# Fitting a minibinder to a retinoic acid-binding protein fold

A site that mixes greasy side chains with charged ones poses a chemical problem: a binder must cover the hydrocarbon without stranding polar groups away from water. Here leucines, isoleucines and a phenylalanine lay among arginines, lysines and a histidine. The target was a cellular retinoic acid-binding protein 2-like sequence from acorn worms (Enteropneusta), possibly one domain of a larger protein.

Target sequence: MKNMTGKWKQCKAENLEVLLKKMGVGKLHREIISKVIPSLEIYQDGDHFIIRTVTKFRDVELNFTVGECFIDTTLSGENRKAVARWEHGGQRLVVTEFDDKDGKQQTQRELASENELLVTLLYRGVTAKRYFTRVKQH

The starting binder had 63 residues in three helices: MSYEEEKRRFFRLLLASMLRYLAEAIERGAPPEEIEEIRREIREFAENGLTDDDYVNLWYYLQ

Backbone model:
Amino acid sequence: MKNMTGKWKQCKAENLEVLLKKMGVGKLHREIISKVIPSLEIYQDGDHFIIRTVTKFRDVELNFTVGECFIDTTLSGENRKAVARWEHGGQRLVVTEFDDKDGKQQTQRELASENELLVTLLYRGVTAKRYFTRVKQH
Amino acid sequence: MSYEEEKRRFFRLLLASMLRYLAEAIERGAPPEEIEEIRREIREFAENGLTDDDYVNLWYYLQ
């Protein structure tokens, strides 16, 4: 059974600069942050996920079960509430943050193929994408 | 690591990256007005620090 479990490296990105501008990130910070390339370590067992995002700045881990509200302590000391759901007949994993009154921060993850993962970031009408390839191990 | 410790670490790493960016601009002979703009941004960041909103938004981008 093919699922998202594995190690993933980013090979391409789209519209990240527009996203950073929409978030109010200044020009110099955009020049620096846009060069940070995250990698992902994902464990998936059915509806249960552990997703570790690895960057030079920090490593962040999400641990959740689809449909069950969870606290995303990796974002801030404010402990934002989130929930994940399936879309597209179980092909797209969607994580939405509750405490944003605008309802605008959403991260989508889906397999484009056995070895290709698409991550979509939605923020206040802007869509950005990160494309990952599976890192082969063993 | 506590939220405040993580924020301080993120601040240090970002500040160091800004200083390296300045050094690179100087090495390539960037125009004086570009150099002064970079210096101003670094000074403002060093003096004002990283707000909670900035930290949270940048983290959302990085995930």
């Amino acid at each position: 059974m093919k699922n998202m479990t594995g190690k993933w490296k980013q090979c391409k990105a789209e519209n990240l600069e527009v996203l950073l501008k929409k978030m109010g990130v200044g020009k110099l910070h955009r020049e620096i942050i846009s060069k940070v390339i995250p990698s992902l370590e994902i464990y998936q067992d059915g509806d249960h996920f552990i997703i570790r995002t690895v960057t030079k700045f920090r490593d962040v881990e999400l641990n959740f079960t689809v449909g069950e509200c969870f606290i995303d302590t990796t974002l801030s000391g404010e402990n934002r509430k989130a929930v994940a759901r399936w879309e597209h007949g179980g092909q797209r994993l969607v994580v939405t943050e509750f405490d944003d009154k605008d309802g605008k921060q959403q991260t989508q993850r889906e397999l484009a193929s056995e070895n290709e993962l698409l991550v979509t970031l939605l923020y206040r009408g802007v869509t950005a994408k990160r494309y990952f390839t599976r890192v082969k191990q063993h | 690591m506590s939220y405040e410790e993580e924020k301080r670490r993120f601040f240090r790493l970002l500040l160091a990256s800004m200083l390296r960016y300045l050094a690179e601009a100087i090495e390539r002979g960037a125009p004086p007005e570009e150099i002064e703009e970079i210096r101003r941004e670094i000074r403002e960041f060093a003096e004002n620090g990283l707000t909670d909103d900035d930290y949270v938004n940048l983290w959302y981008y990085l995930q």

All structures and binding effects were computed by a model, not measured. Each mutant was built on the running best and compared with it.

## 1. p.Phe10Tyr

Versus the starting design, p.Phe10Tyr was predicted to bind far better. In the binder's first helix, Phe10 had rested against the target's Phe57. Tyrosine kept that contact, reached His29 and Ile33, and hydrogen-bonded to His29. Its hydroxyl probably suited this meeting of polar and nonpolar surface. The mutation was carried forward.

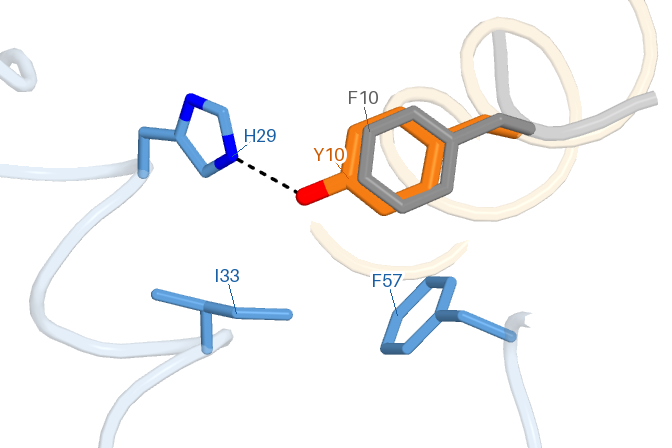
Close-up of p.Phe10Tyr with target His29, Ile33 and Phe57, showing the old side chain in gray, the new in orange and target residues in blue. Throughout, dashed lines are the polar contacts of just the one model drawn; the text follows the consensus of the predictions, so the two can differ.

## 2. p.Val56Ala

Predicted affinity following p.Val56Ala was essentially unchanged. Both side chains, in the binder's third helix, touched the target's Leu75, so valine's extra methyl groups seemed dispensable. New hydrogen bonds from binder Gln63 to target Arg109 and Arg130 brought no net benefit, and valine stayed.

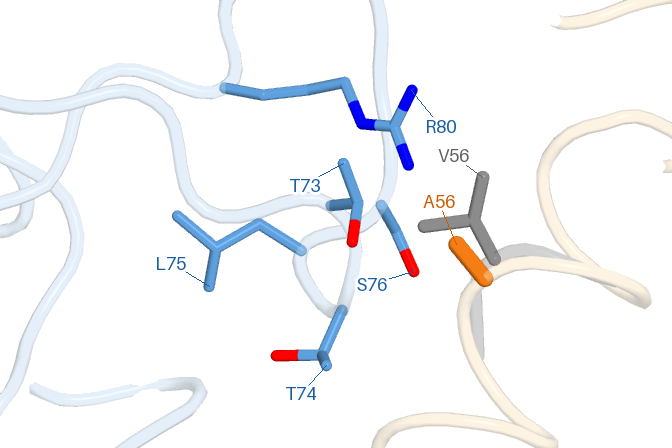
Close-up of p.Val56Ala with target Thr74, Leu75, Ser76 and Arg80.

## 3. p.Tyr55Ile

The computed call for p.Tyr55Ile was that binding fell sharply. Tyr55, in the binder's third helix, had both lain against and hydrogen-bonded to the target's Arg58. Isoleucine offers neither a flat ring nor a hydroxyl, a plausible reason for the loss, although the model could not place this mutant reliably. Tyrosine was retained.

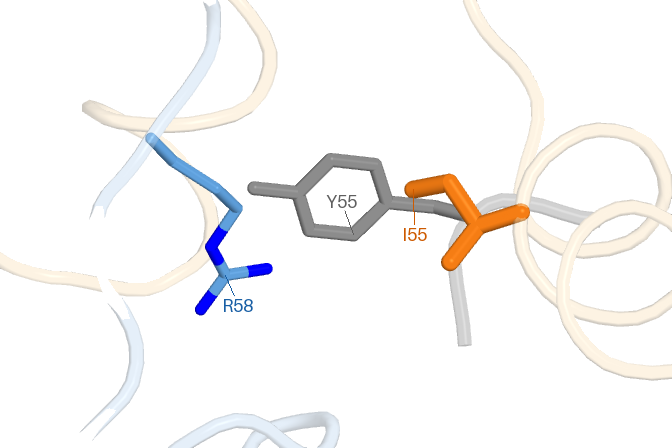
Close-up of p.Tyr55Ile with target Arg58, the mutant laid onto the earlier design's pose.

## 4. p.Leu14Met

With p.Leu14Met included, the binder was expected to outbind the running best. Leu14, in its first helix, had contacted the target's His29 and Ile32. Methionine added Ile33 and Phe57, suggesting that a longer, flexible chain followed this mostly hydrophobic surface more closely. This mutant became the running best.

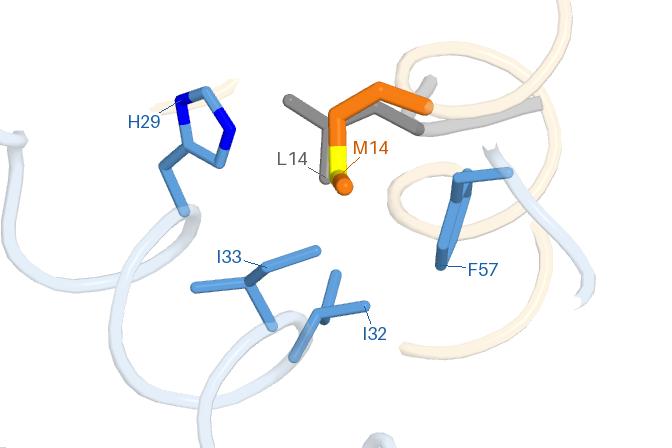
Close-up of p.Leu14Met with target His29, Ile32, Ile33 and Phe57.

## 5. p.Tyr10Phe

Against the running best, the reversion p.Tyr10Phe was modelled as binding far worse. Without its hydroxyl, the binder's ring lost the hydrogen bond to target His29 and its packing with His29 and Arg58, keeping only Phe57. Methionine at position 14 evidently could not compensate, and Tyr10 remained.

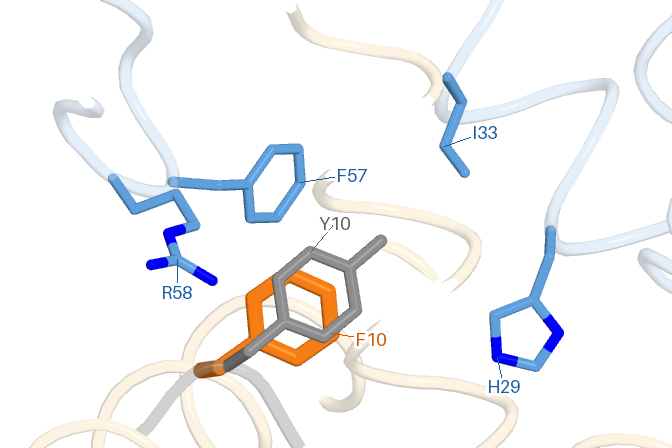
Close-up of p.Tyr10Phe with target His29, Ile33, Phe57 and Arg58.

## 6. p.Phe45Gln

Computed affinity after p.Phe45Gln turned out much lower. Phe45, in the binder's second helix, had only grazed the target's His29. Glutamine hydrogen-bonded to that histidine, while binder Tyr10 lost its own bond to it and binder Ile42 left target Leu28. The new amide may have displaced a better partner, or the ring may have supported the binder's fold. Phenylalanine was kept.

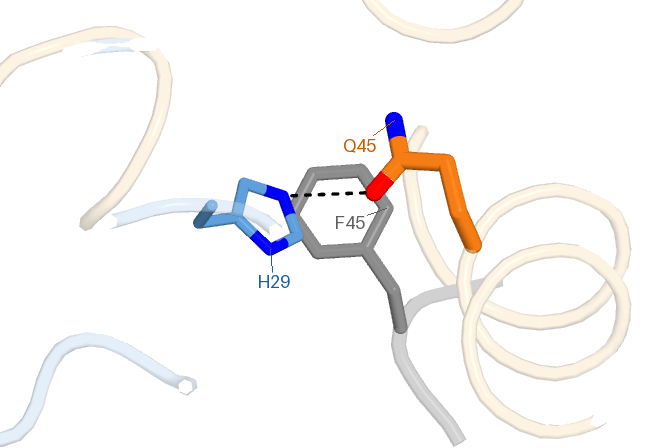
Close-up of p.Phe45Gln with target His29.

## 7. p.Tyr61Phe

For p.Tyr61Phe, the prediction was that binding went up. Near the end of the binder's third helix, Tyr61 had sat among the target's Leu16, Leu20, Met23 and Ile33. Phenylalanine kept all but Met23, along with a backbone hydrogen bond to Arg130. Unlike at position 10, the hydroxyl had shown no bonding partner, so removing it probably spared the cost of burying a polar group. The mutation was adopted.

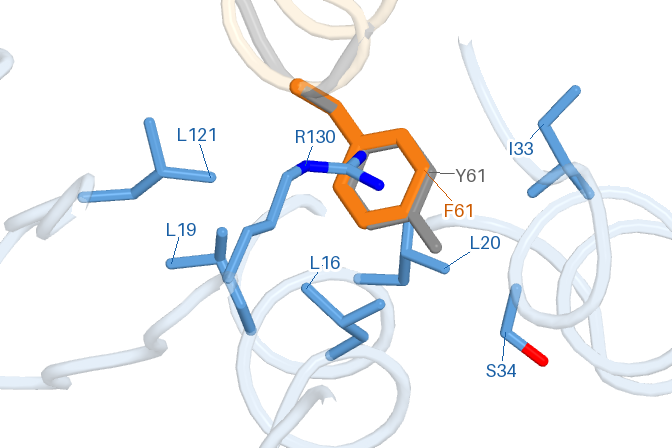
Close-up of p.Tyr61Phe with target Leu16, Leu19, Leu20, Ile33 and Arg130.

## 8. p.Met14Leu

Carrying p.Met14Leu, the binder was expected to underperform the running best. Leucine still met the target's His29, Ile32 and Phe57 but missed Ile33. Nearby, binder Ser17 and Tyr21 lost contact with target Phe57 and Ile32, respectively. Methionine's reach again seemed useful, and it stayed.

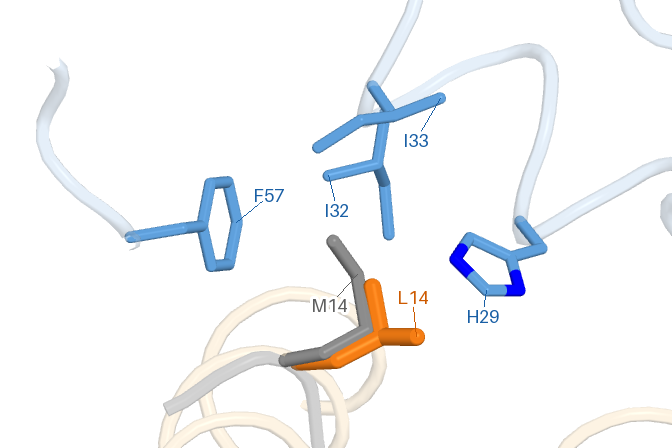
Close-up of p.Met14Leu with target His29, Ile32, Ile33 and Phe57.

## 9. p.Glu41Lys + p.Leu62Phe

Versus the running best, p.Glu41Lys + p.Leu62Phe was predicted to bind about equally well. In the binder's second helix, lysine gave up glutamate's hydrogen bond to the backbone of target Lys27 but still touched Leu28. In the third, phenylalanine added the target's Thr55 and Arg58 to leucine's contact with Ile33. A loss and a gain may have cancelled, but the mutations were not separated. Neither was kept.

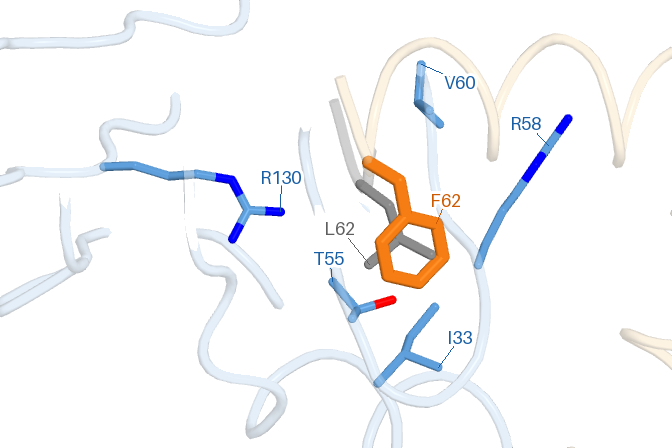
Close-up of p.Leu62Phe with target Ile33, Thr55 and Arg58.

## 10. p.Leu13Pro + p.Tyr21Val

Modelled affinity following p.Leu13Pro + p.Tyr21Val was far lower, and no trustworthy complex emerged. In the binder's first helix, Leu13 had covered the target's Phe57, while Tyr21 had spanned Leu28, Glu31 and Ile32. Proline tends to break helices, and valine is much shorter than tyrosine. Either could have been responsible, and both were discarded.

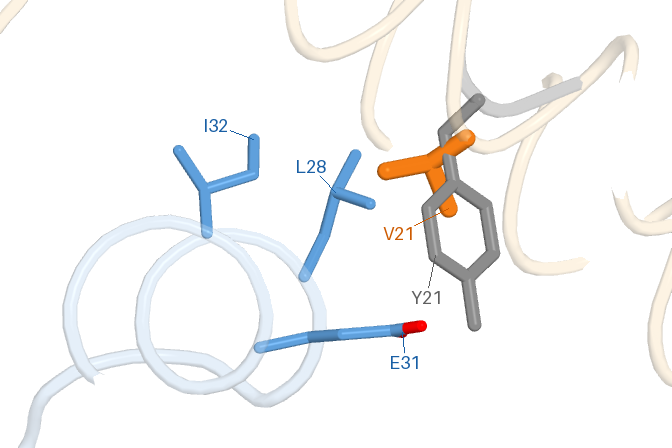
Close-up of p.Tyr21Val with target Leu28, Glu31 and Ile32.

## 11. p.Val56Ala + p.Trp59Asn

The model's call for p.Val56Ala + p.Trp59Asn was that binding rose. Trp59, in the binder's third helix, had lain across the target's Arg58, Val60, Leu62, Asp72 and Thr74. Asparagine instead touched Leu75 and hydrogen-bonded to the backbone of Thr74 and Leu75. Ala56 met Ser76 and Arg80 where valine had met Leu75, and binder Asn57 bonded to target Arg80.

Alanine alone had been neutral earlier, which pointed toward the asparagine, though the two might have cooperated. Both were carried forward.

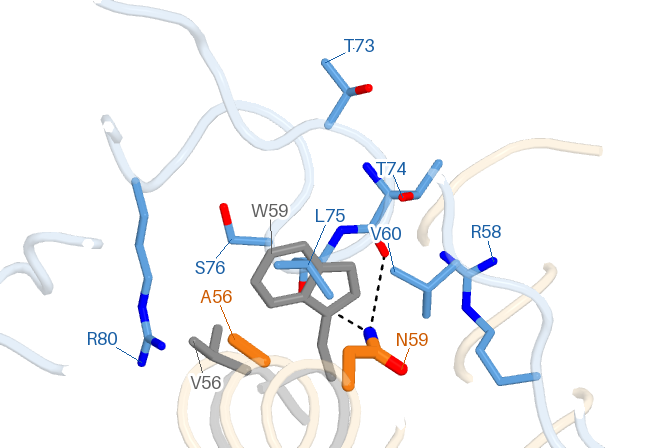
Close-up of p.Val56Ala + p.Trp59Asn with target Arg58, Val60, Thr74, Leu75, Ser76 and Arg80.

## 12. p.Asn59Trp

With p.Asn59Trp in place, the binder was predicted to fall behind the running best. Tryptophan leaned on the target's Arg58 and Thr74, but the backbone hydrogen bonds vanished, as did the links from binder Asp53 and Asn57 to target Arg80. Because Ala56 was unchanged, this isolated the benefit of Asn59, whose small amide apparently suited the target's backbone better than a bulky ring. Asparagine remained.

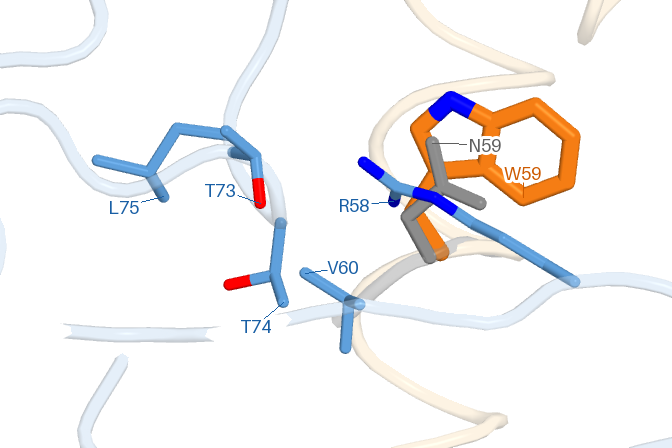
Close-up of p.Asn59Trp with target Arg58, Val60, Thr74 and Leu75.

## 13. p.Arg20Lys

Compared with the running best, p.Arg20Lys bound about as well in the model. Arg20, in the binder's first helix, had placed a positive charge near the target's Lys56. Lysine, also positive, made no lasting contact with the target, so any repulsion it relieved was probably minor. Arginine stayed.

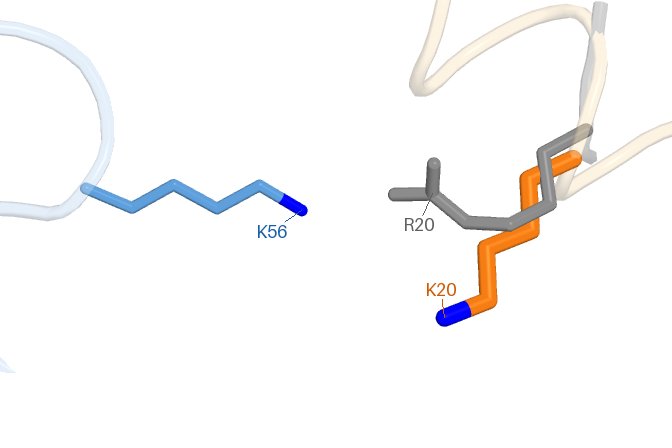
Close-up of p.Arg20Lys with target Lys56.

## 14. p.Phe61Arg

Expected affinity after p.Phe61Arg turned out much lower. In the running best, binder Phe61 nestled among the target's Leu16, Leu19, Leu20, Met23 and Ile33. Arginine kept only Met23 from this cluster, while preserving the backbone bond to Arg130 and adding a hydrogen bond to Gln105. That seemed poor compensation for replacing a well-packed ring with a charge, and the mutation was dropped.

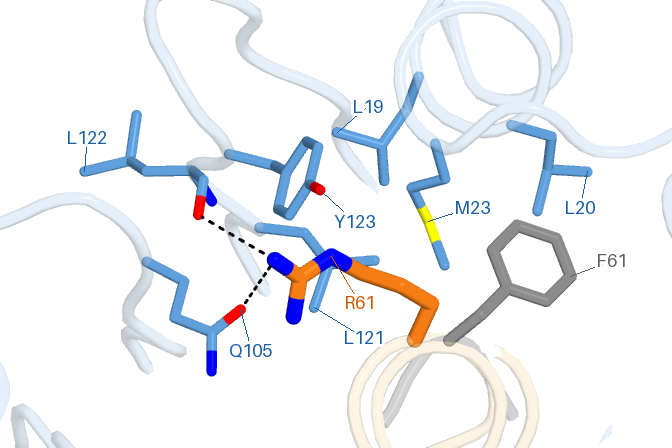
Close-up of p.Phe61Arg with target Leu19, Leu20, Met23 and Gln105.

## 15. p.Leu58Phe + p.Phe61Pro

The computed verdict on p.Leu58Phe + p.Phe61Pro was that binding dropped steeply. In the binder's third helix, Phe58 added the target's Val25 to leucine's contact with His29. Pro61 held Leu20 and Met23 but lost Leu16, Leu19 and Ile33, and binder Tyr3 lost target Ser76 and Gly77. An underfilled pocket and a strained helix were plausible causes, although the effect of Phe58 was not isolated. Neither mutation was retained.

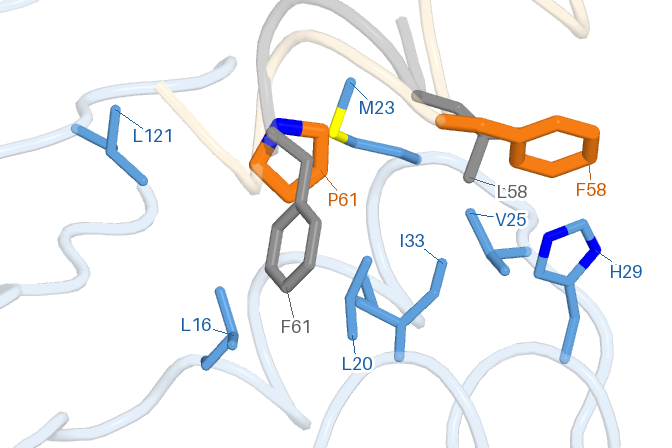
Close-up of p.Leu58Phe + p.Phe61Pro with target Leu16, Leu20, Met23, Val25, His29 and Ile33.

## 16. p.Ile38Lys + p.Leu58Val

With p.Ile38Lys + p.Leu58Val included, the binder was expected to trail the running best by a wide margin. Ile38, in its second helix, had just brushed the target's Leu28, and Leu58, in its third, had packed against His29. The mutant had no dependable placement, so contacts could not explain the result. Lysine may have disturbed the helical bundle, or valine may have been too short. Both were set aside.

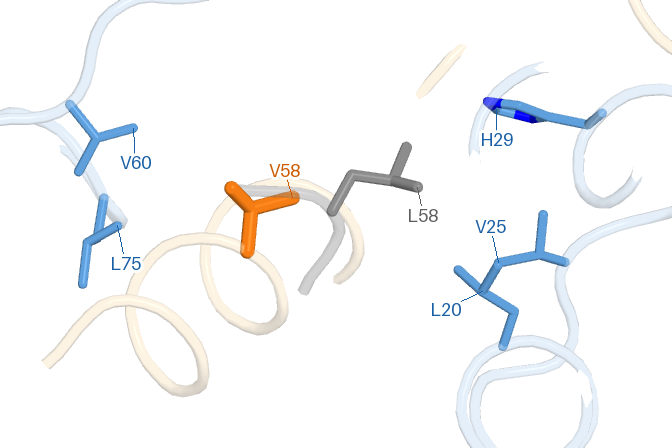
Close-up of p.Leu58Val with target Leu20, Val25 and His29, the mutant laid onto the earlier design's pose.

## The best design

The overall best came from mutant 11 and carried p.Phe10Tyr + p.Leu14Met + p.Val56Ala + p.Trp59Asn + p.Tyr61Phe. It was predicted to bind far better than the start, with a confidently modelled interface.

Final sequence: MSYEEEKRRYFRLMLASMLRYLAEAIERGAPPEEIEEIRREIREFAENGLTDDDYANLNYFLQ

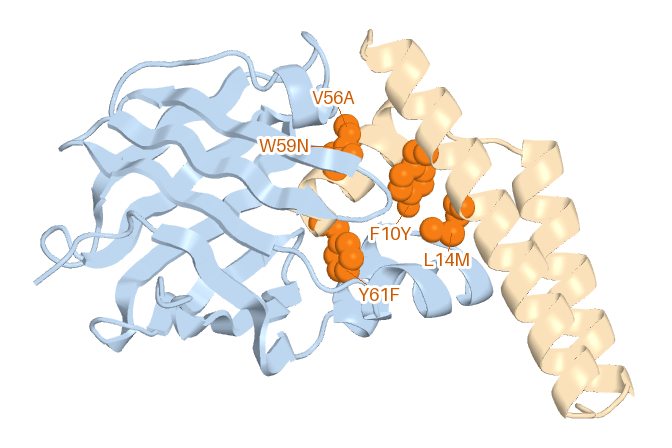
The whole final complex, with the target in pale blue, the binder in pale orange and side chains that differ from the start as orange spheres.

## What this target wants

On the binder's first helix, the predictions favored tyrosine at position 10, hydrogen-bonded to target His29, and flexible methionine at 14, spanning target Ile32, Ile33 and Phe57. On the third, they favored tyrosine at 55 against target Arg58, a small amide at 59 for the backbone of target Thr74 and Leu75, and a nonpolar ring at 61 in the target's leucine-rich pocket. Binder Tyr60 also made broad contacts, including with target Met23 and Tyr123, but was never varied.

Conservative swaps at binder positions 20 and 56 made little predicted difference on their own. The predictions disfavored a hydroxyl or charge at 61, tryptophan at 59, and glutamine in place of Phe45. Helical prolines and the shortening of Tyr21 or Leu58 appeared only in double mutants that fared badly, so they remained suspects. Overall, the model favored hydrocarbon against hydrocarbon, with polar groups placed where they found a partner without displacing an existing bond.